# A nanobody against a DUF6156 family protein

The target was a DUF6156 family protein from Betaproteobacteria, possibly a single domain of it.

Target sequence: MSAAEAEAPPHSVRCFLTYSGVKLPLQLSQELDSTALRHRNTYFRAEYDAQRRMLRCDKIVYGEVEMCHDYRWADDGTLREAVYTSVHDENGPQVLSFGG

Starting nanobody (VHH): QVQLVESGGGLVQAGGSLRLSCAASGFKSEISSVYWYRQAPGKEREWVAAIFLRQGIIEYADSVKGRFTISRDNAKNTVYLQMNSLKPEDTAVYYCYVVSAREYWGQGTQVTVSA

Predicted structure:
Amino acid sequence: MSAAEAEAPPHSVRCFLTYSGVKLPLQLSQELDSTALRHRNTYFRAEYDAQRRMLRCDKIVYGEVEMCHDYRWADDGTLREAVYTSVHDENGPQVLSFGG
Amino acid sequence: QVQLVESGGGLVQAGGSLRLSCAASGFKSEISSVYWYRQAPGKEREWVAAIFLRQGIIEYADSVKGRFTISRDNAKNTVYLQMNSLKPEDTAVYYCYVVSAREYWGQGTQVTVSA
Repeated sequence: MSAAEAEAPPHSVRCFLTYSGVKLPLQLSQELDSTALRHRNTYFRAEYDAQRRMLRCDKIVYGEVEMCHDYRWADDGTLREAVYTSVHDENGPQVLSFGG
Repeated sequence: QVQLVESGGGLVQAGGSLRLSCAASGFKSEISSVYWYRQAPGKEREWVAAIFLRQGIIEYADSVKGRFTISRDNAKNTVYLQMNSLKPEDTAVYYCYVVSAREYWGQGTQVTVSA
């Protein structure tokens, strides 16, 4: 690969087939390209900041956001907060705080 | 029906300013984030700036930091990119990219900076 390899994109919207474990942010795996996405009804879409920290993870089901996590990070790179939202949750967003 | 319309591009001399607009309409779901990208002829599309609406976070590529400012007008559902101190290297088609239930690209607006 050429010099383009040295410039990892600082921001990306990336899609994944699944996640594993119980850690937050969700540990996403099996990244999907545009071709693979055309064959999926359910997948995870993540947005990253300039430091490659996950800011948001959406579960997409048939073209709609079924649930999402919004993440807030401290300046030192530690996860401070996760806000879980689901279209099926009558009680509204669930907020999880870390270290704070 | 979802529509994104970029506007505000044009021809400007080096050192000049332009303000781009990304006007969104027809969105049924919350907009999560808005990104500005640009693509110069013969080059790959490159990220310029982003606003993450839920977190209130704004970020810029190093090449434009200090010269470009992203902002929004919630009443008009519009995100702006104020571009100051323009350089010939900023010449490109500028695209807004909006993340909501789906991802949407605008059609692009040309910015040309002459020496």

All structures and binding effects here were computed, and none is an experimental finding. Residues are numbered sequentially along each chain, without an antibody numbering scheme.

The starting binder lay against the target's strands and nearby loops. Its CDR1 residues Ser32, Ser33 and Tyr35 hydrogen-bonded to target Glu47. In CDR2, Phe52 rested against target His11 and Leu55, while Arg54 paired with target Asp70. CDR3 engaged target Arg45. Each step altered the reference, meaning the best design so far.

## Contacts across the three CDRs

The first step was Ser32→Thr in CDR1. Predicted affinity was about that of the reference, which was retained. Serine had hydrogen-bonded to target Glu47 and Arg56, whereas threonine only leaned on Arg56. Binder Tyr35 gained contact with Glu47, perhaps compensating.

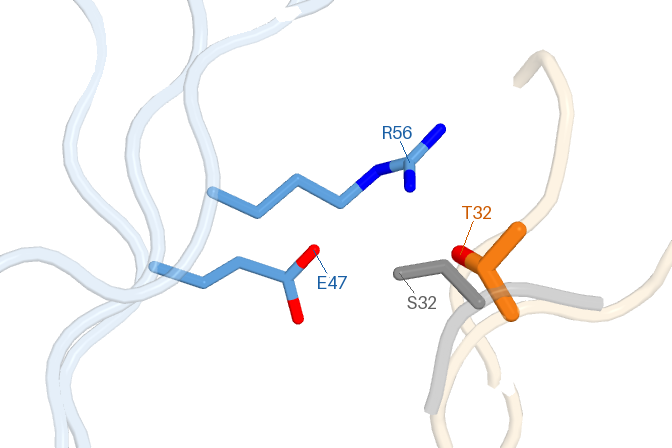
Ser32→Thr beside target Glu47 and Arg56, with the old side chain gray, the new one orange and target residues blue. Only one of the repeated predictions is pictured each time, with dashes for its possible hydrogen bonds; the text follows the consensus of the predictions, so the two can differ.

For the CDR3 variant Ser100→Arg, modelled binding deteriorated. The backbone hydrogen bond to target Arg45 survived, but the new positive charge lay near target Arg56, a plausible source of repulsion. The pose shifted, and binder Ser32 lost its bond to Glu47.

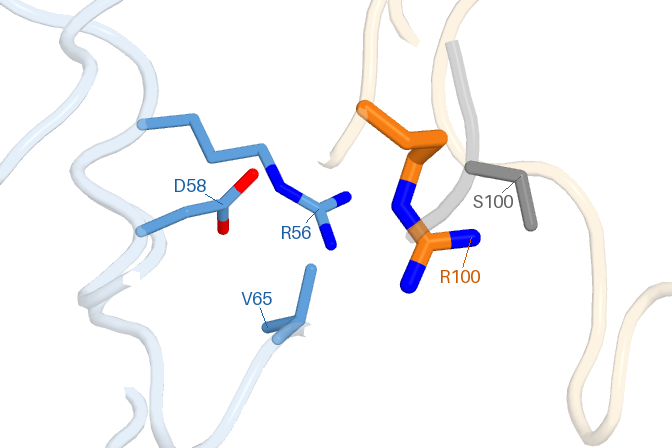
Ser100→Arg with target Arg56, Asp58 and Val65.

Carrying Tyr97→Leu in CDR3, the binder was predicted to interact far more weakly. Tyrosine had rested against target Val13, and with leucine no reliable binding arrangement emerged. The ring may have supported both that contact and the loop's base.

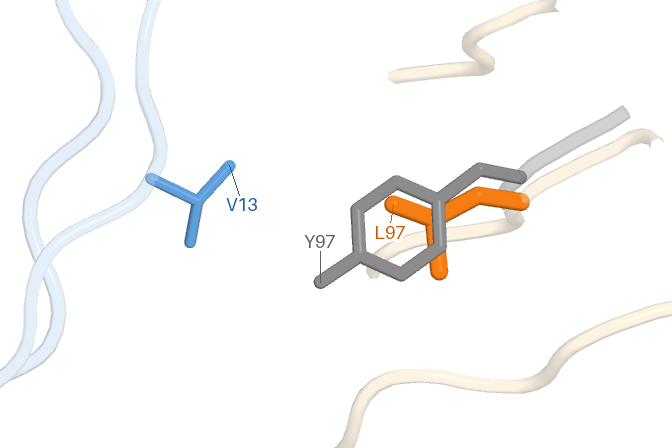
Tyr97→Leu beside target Val13.

Next came Glu59→Asn in CDR2, which lowered predicted affinity. Glutamate had hydrogen-bonded to target His11 and the Ala50 backbone, despite lying near negatively charged Asp49. Asparagine merely grazed Asp49 and Ala50, suggesting that it was too short to keep those bonds.

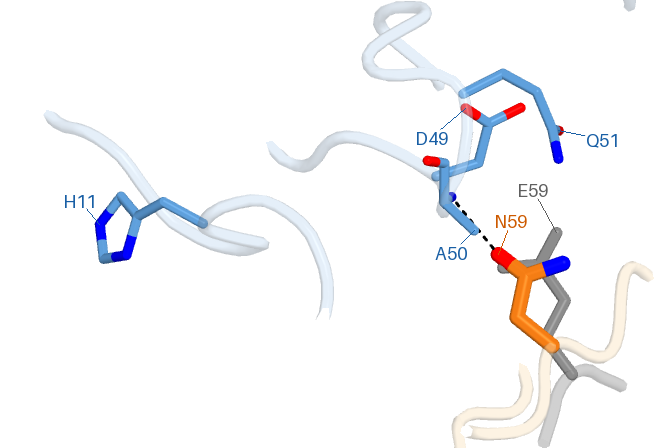
Glu59→Asn with target His11, Asp49, Ala50 and Gln51.

For Ser29→His + Arg54→Ala, in CDR1 and CDR2, computed binding improved, and this variant became the reference. His29 hydrogen-bonded to target Glu64, which serine had only brushed. Ala54 gave up arginine's salt bridge to target Asp70 and hydrogen bond to Thr85, but still touched Asp70 and gained a backbone bond to Arg72.

The change also removed a positive charge near target Arg56, which now paired with binder Glu30. Relief of repulsion may have helped, but neither substitution was tested alone.

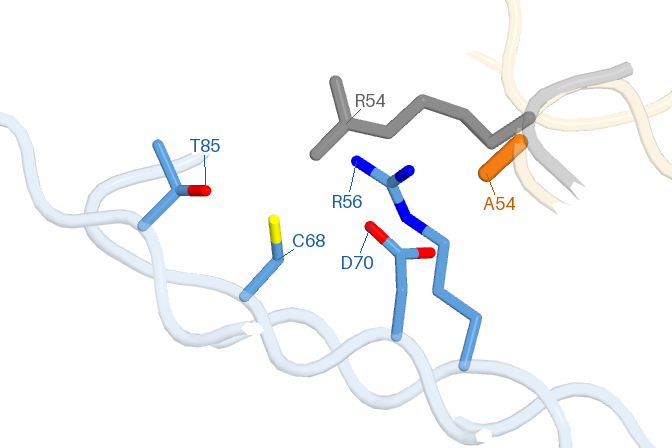
Arg54→Ala with target Arg56, Cys68, Asp70 and Thr85.

With Ser33→Thr in CDR1, the modelled interaction was stronger, and the substitution was carried forward. Both side chains hydrogen-bonded to target Glu47, but the pose shifted. Binder His29 moved from target Glu64 to Val65, Glu30 exchanged its Arg56 salt bridge for a backbone hydrogen bond, and Tyr35 lost its Glu47 bond while reaching Pro9. The added methyl group may have favored this seating.

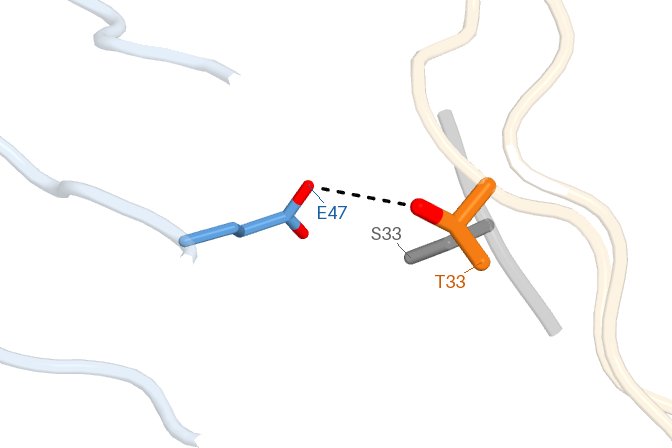
Ser33→Thr beside target Glu47.

Arg102→Lys in CDR3 neither raised nor lowered predicted affinity appreciably, so arginine stayed. Lysine kept the salt bridge to target Glu64 but lost the hydrogen bond to the Gly63 backbone. Positive charge therefore seemed the more important feature.

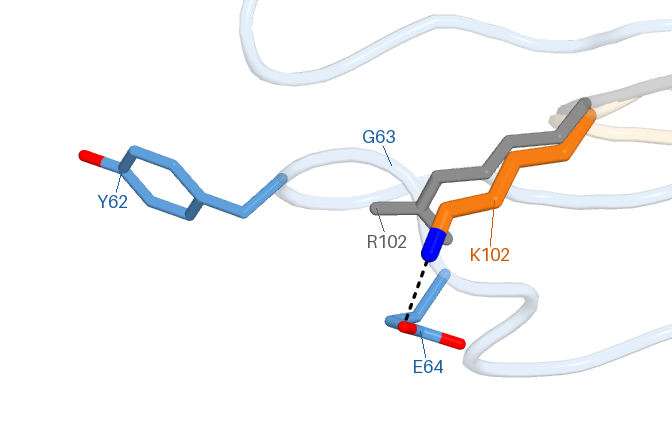
Arg102→Lys with target Tyr62, Gly63 and Glu64.

For Ile58→Lys in CDR2, binding was expected to improve, giving a new reference. Neither side chain touched the target consistently. Neighboring binder Glu59 regained contact and a hydrogen bond with target His11, while Ser100 lost its backbone bond to Arg45. Any benefit was presumably indirect.

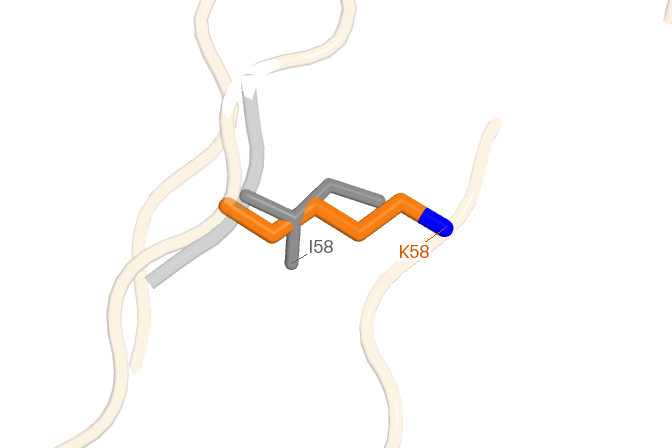
Ile58→Lys, with no target residue close enough to be drawn.

## Around target Glu47 and Leu55

Carrying Ser32→Asp, the binder had a far weaker predicted interaction and no dependable pose. Serine had hydrogen-bonded to target Glu47 and lain against Arg56. Aspartate would replace that hydrogen-bond donor with a negative charge beside the glutamate.

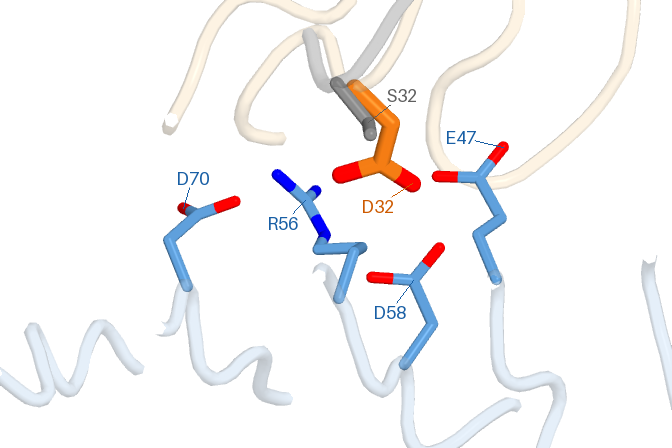
Ser32→Asp laid onto the reference pose, with target Glu47, Arg56, Asp58 and Asp70.

Phe52→Val in CDR2 sharply lowered predicted affinity. The ring had spanned target His11, Glu47 and Leu55, but valine reached only Leu55. Binder Ala54 also lost contact with target Asp70, and Arg102 its salt bridge to Glu64. A small hydrophobic group apparently could not fill the site.

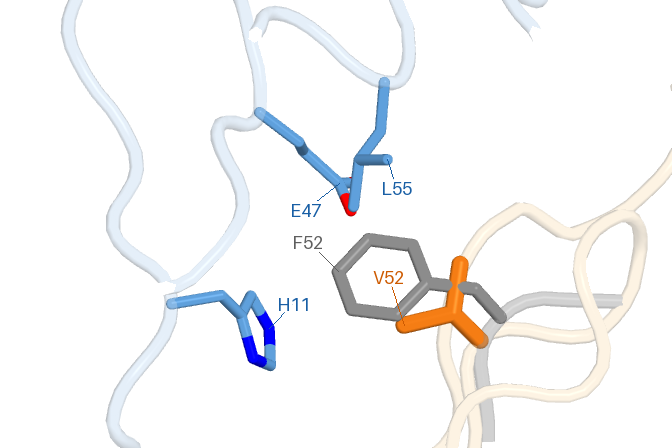
Phe52→Val with target His11, Glu47 and Leu55.

For Phe52→Glu, modelled binding deteriorated greatly, and the complex could not be placed with confidence. Besides removing the ring, this substitution would put a carboxylate near target Glu47 and hydrophobic Leu55, probably a poor match for both.

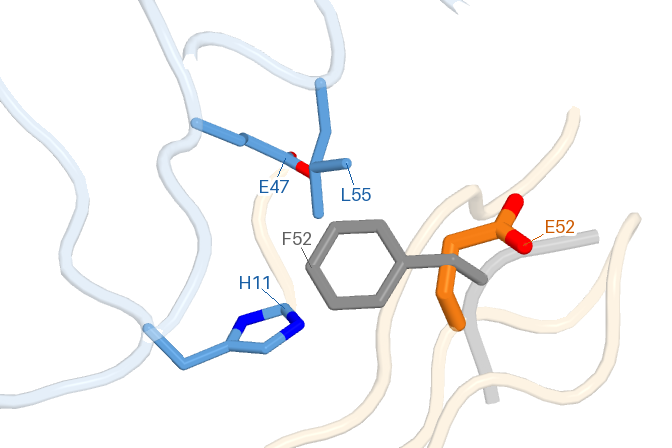
Phe52→Glu with target His11, Glu47 and Leu55.

With Phe52→Ser + Ser100→Gly, the computed interaction was much weaker, with no credible pose. Binder Ser100 had only skimmed target Arg45, Asp58, Ile60 and Val65. Loss of the Phe52 ring was the likelier cause, although glycine might also have loosened CDR3.

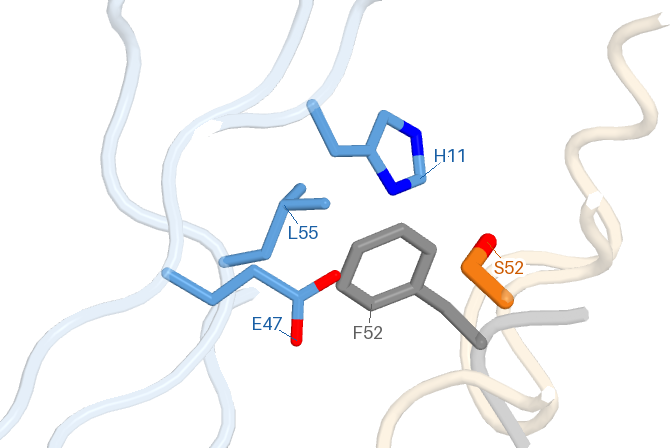
Phe52→Ser with target His11, Glu47 and Leu55.

Ser32→Trp + Ser100→Trp greatly reduced predicted affinity and left the binding mode unresolved. Bulky rings replaced the hydroxyl bonded to target Glu47 and the small side chain near Arg45. Crowding was plausible at either position.

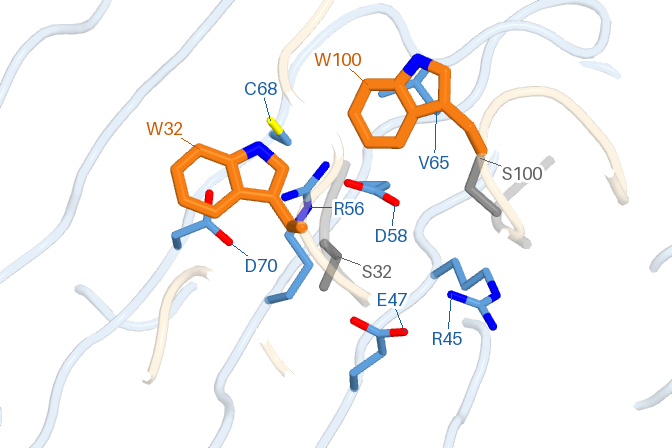
Ser32→Trp + Ser100→Trp laid onto the reference pose, with target Arg45, Glu47, Arg56, Asp58, Val65, Cys68 and Asp70.

For the reversion Thr33→Ser, predicted binding fell steeply, although the hydrogen bond to target Glu47 persisted. Binder Glu30 recovered its Arg56 salt bridge and Tyr35 its Glu47 bond, while the His29–Val65 and Tyr35–Pro9 contacts disappeared. This largely undid the earlier rearrangement, supporting the inference that threonine set how the binder sat. Additional polar bonds did not guarantee a better prediction.

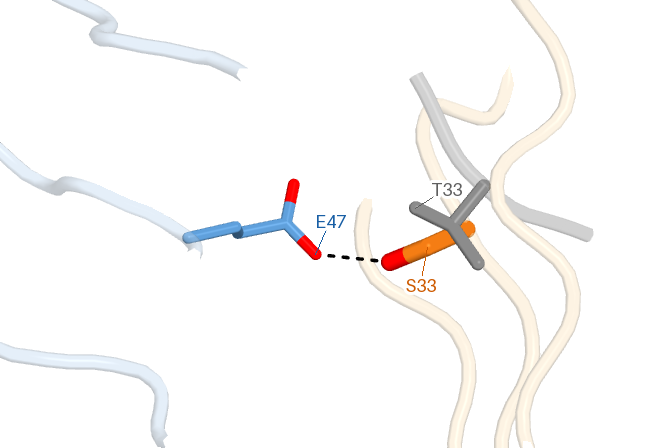
Thr33→Ser beside target Glu47.

Carrying Phe52→Met, the binder formed a weaker modelled interaction. Methionine kept contact with target His11 and Leu55 but not Glu47. The loss was smaller than with valine, consistent with a need for broad hydrophobic coverage.

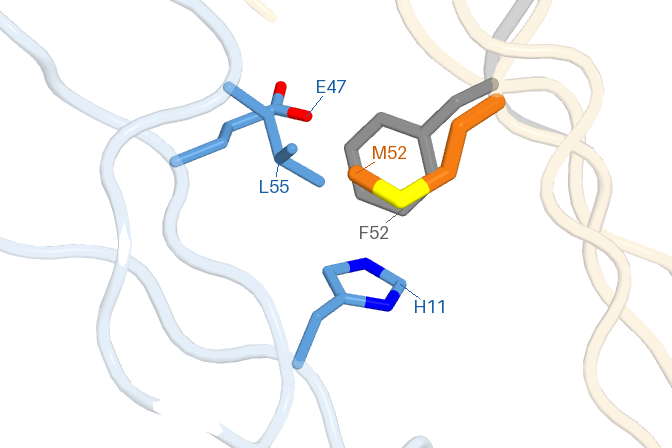
Phe52→Met with target His11, Glu47 and Leu55.

## CDR3 and the polar contacts of CDR1 and CDR2

Val99→Trp in CDR3 lowered predicted affinity considerably. Valine had scarcely reached target Arg45, while tryptophan pressed against both Arg45 and Ile60. However, binder Ala101 lost its contacts with Ile60 and Gly63, suggesting that the ring displaced a better-fitting part of the loop.

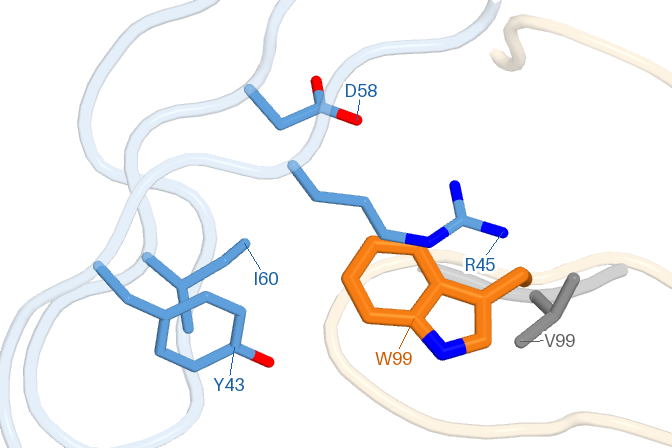
Val99→Trp with target Tyr43, Arg45, Asp58 and Ile60.

For Ser32→Tyr + Gln55→Tyr, computed binding was far poorer, and no trustworthy pose was found. Binder Gln55, in CDR2, had hydrogen-bonded to the backbone of target Leu55 and Tyr71. Tyrosines could have disrupted those bonds, Ser32's bond to Glu47, or both.

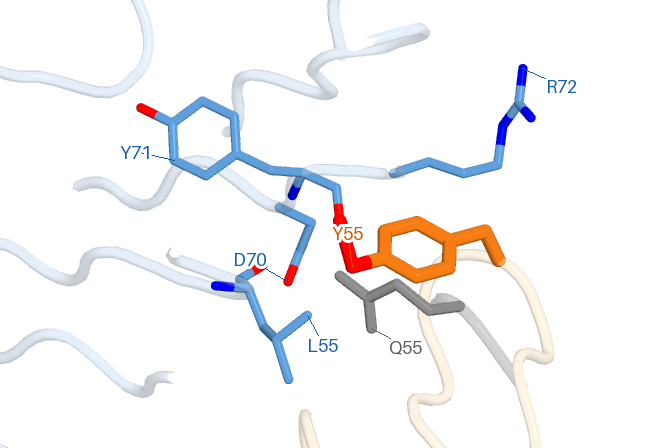
Gln55→Tyr with target Leu55, Asp70, Tyr71 and Arg72.

With Ser32→Asn, the predicted interaction was much weaker and its geometry uncertain. Since neutral asparagine fared poorly too, charge alone was unlikely to explain the aspartate result. The space between target Glu47 and Arg56 seemed to suit a compact hydroxyl side chain.

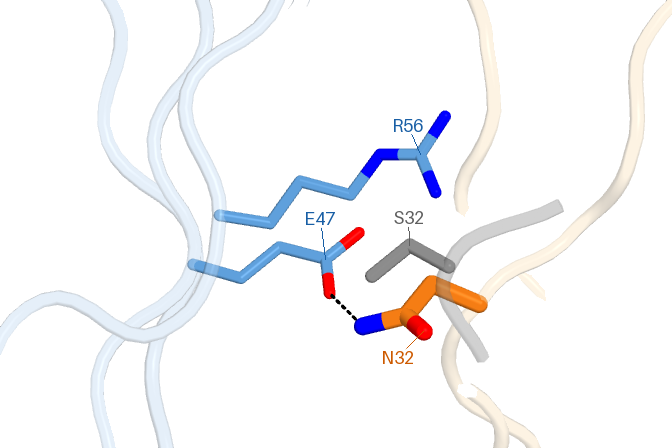
Ser32→Asn beside target Glu47 and Arg56.

Ser32→Gly + Glu59→Gln markedly lowered predicted affinity, leaving no well-defined complex. Glycine removed the hydroxyl that met target Glu47. Glutamine neutralized a side chain that had touched target Pro10 and hydrogen-bonded to His11. Their separate effects remained unknown.

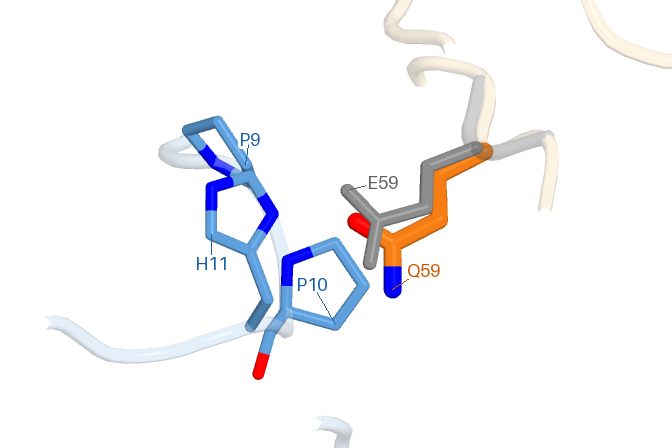
Glu59→Gln laid onto the reference pose, with target Pro9, Pro10 and His11.

## The resulting interface

The best design carried Ser29→His + Ser33→Thr + Arg54→Ala + Ile58→Lys. It was predicted to bind far better than the start, with a confidently modelled interface.

Final sequence: QVQLVESGGGLVQAGGSLRLSCAASGFKHEISTVYWYRQAPGKEREWVAAIFLAQGIKEYADSVKGRFTISRDNAKNTVYLQMNSLKPEDTAVYYCYVVSAREYWGQGTQVTVSA

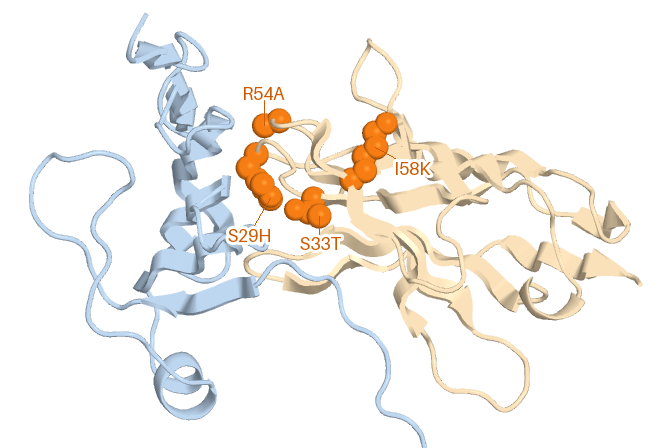
The whole final complex, with the target pale blue, the binder pale orange and side chains differing from the start as orange spheres.

The predictions favored small hydroxyl side chains facing target Glu47: threonine at binder position 33 and serine at 32, where threonine was tolerated in the starting design. Beside them, phenylalanine at 52 covered target His11, Glu47 and Leu55 better than any replacement tried.

Around this center, the favored binder used Glu59 and Tyr35 to hold target His11, framework Trp47 against the loop from Glu7 to Pro10, and Gln55 to bond to the target backbone. In CDR3, the predictions favored Tyr97, modest side chains at 99 and 100, and a positive charge at 102 facing target Glu64. His29 and Ala54 were favored as a pair, and Lys58 despite its lack of steady contact.

The modelled results argued against acidic side chains near target Glu47, arginine at binder position 100 near target Arg56, shortening Glu59, losing the ring at 52 or 97, and adding bulk at 32 or 99.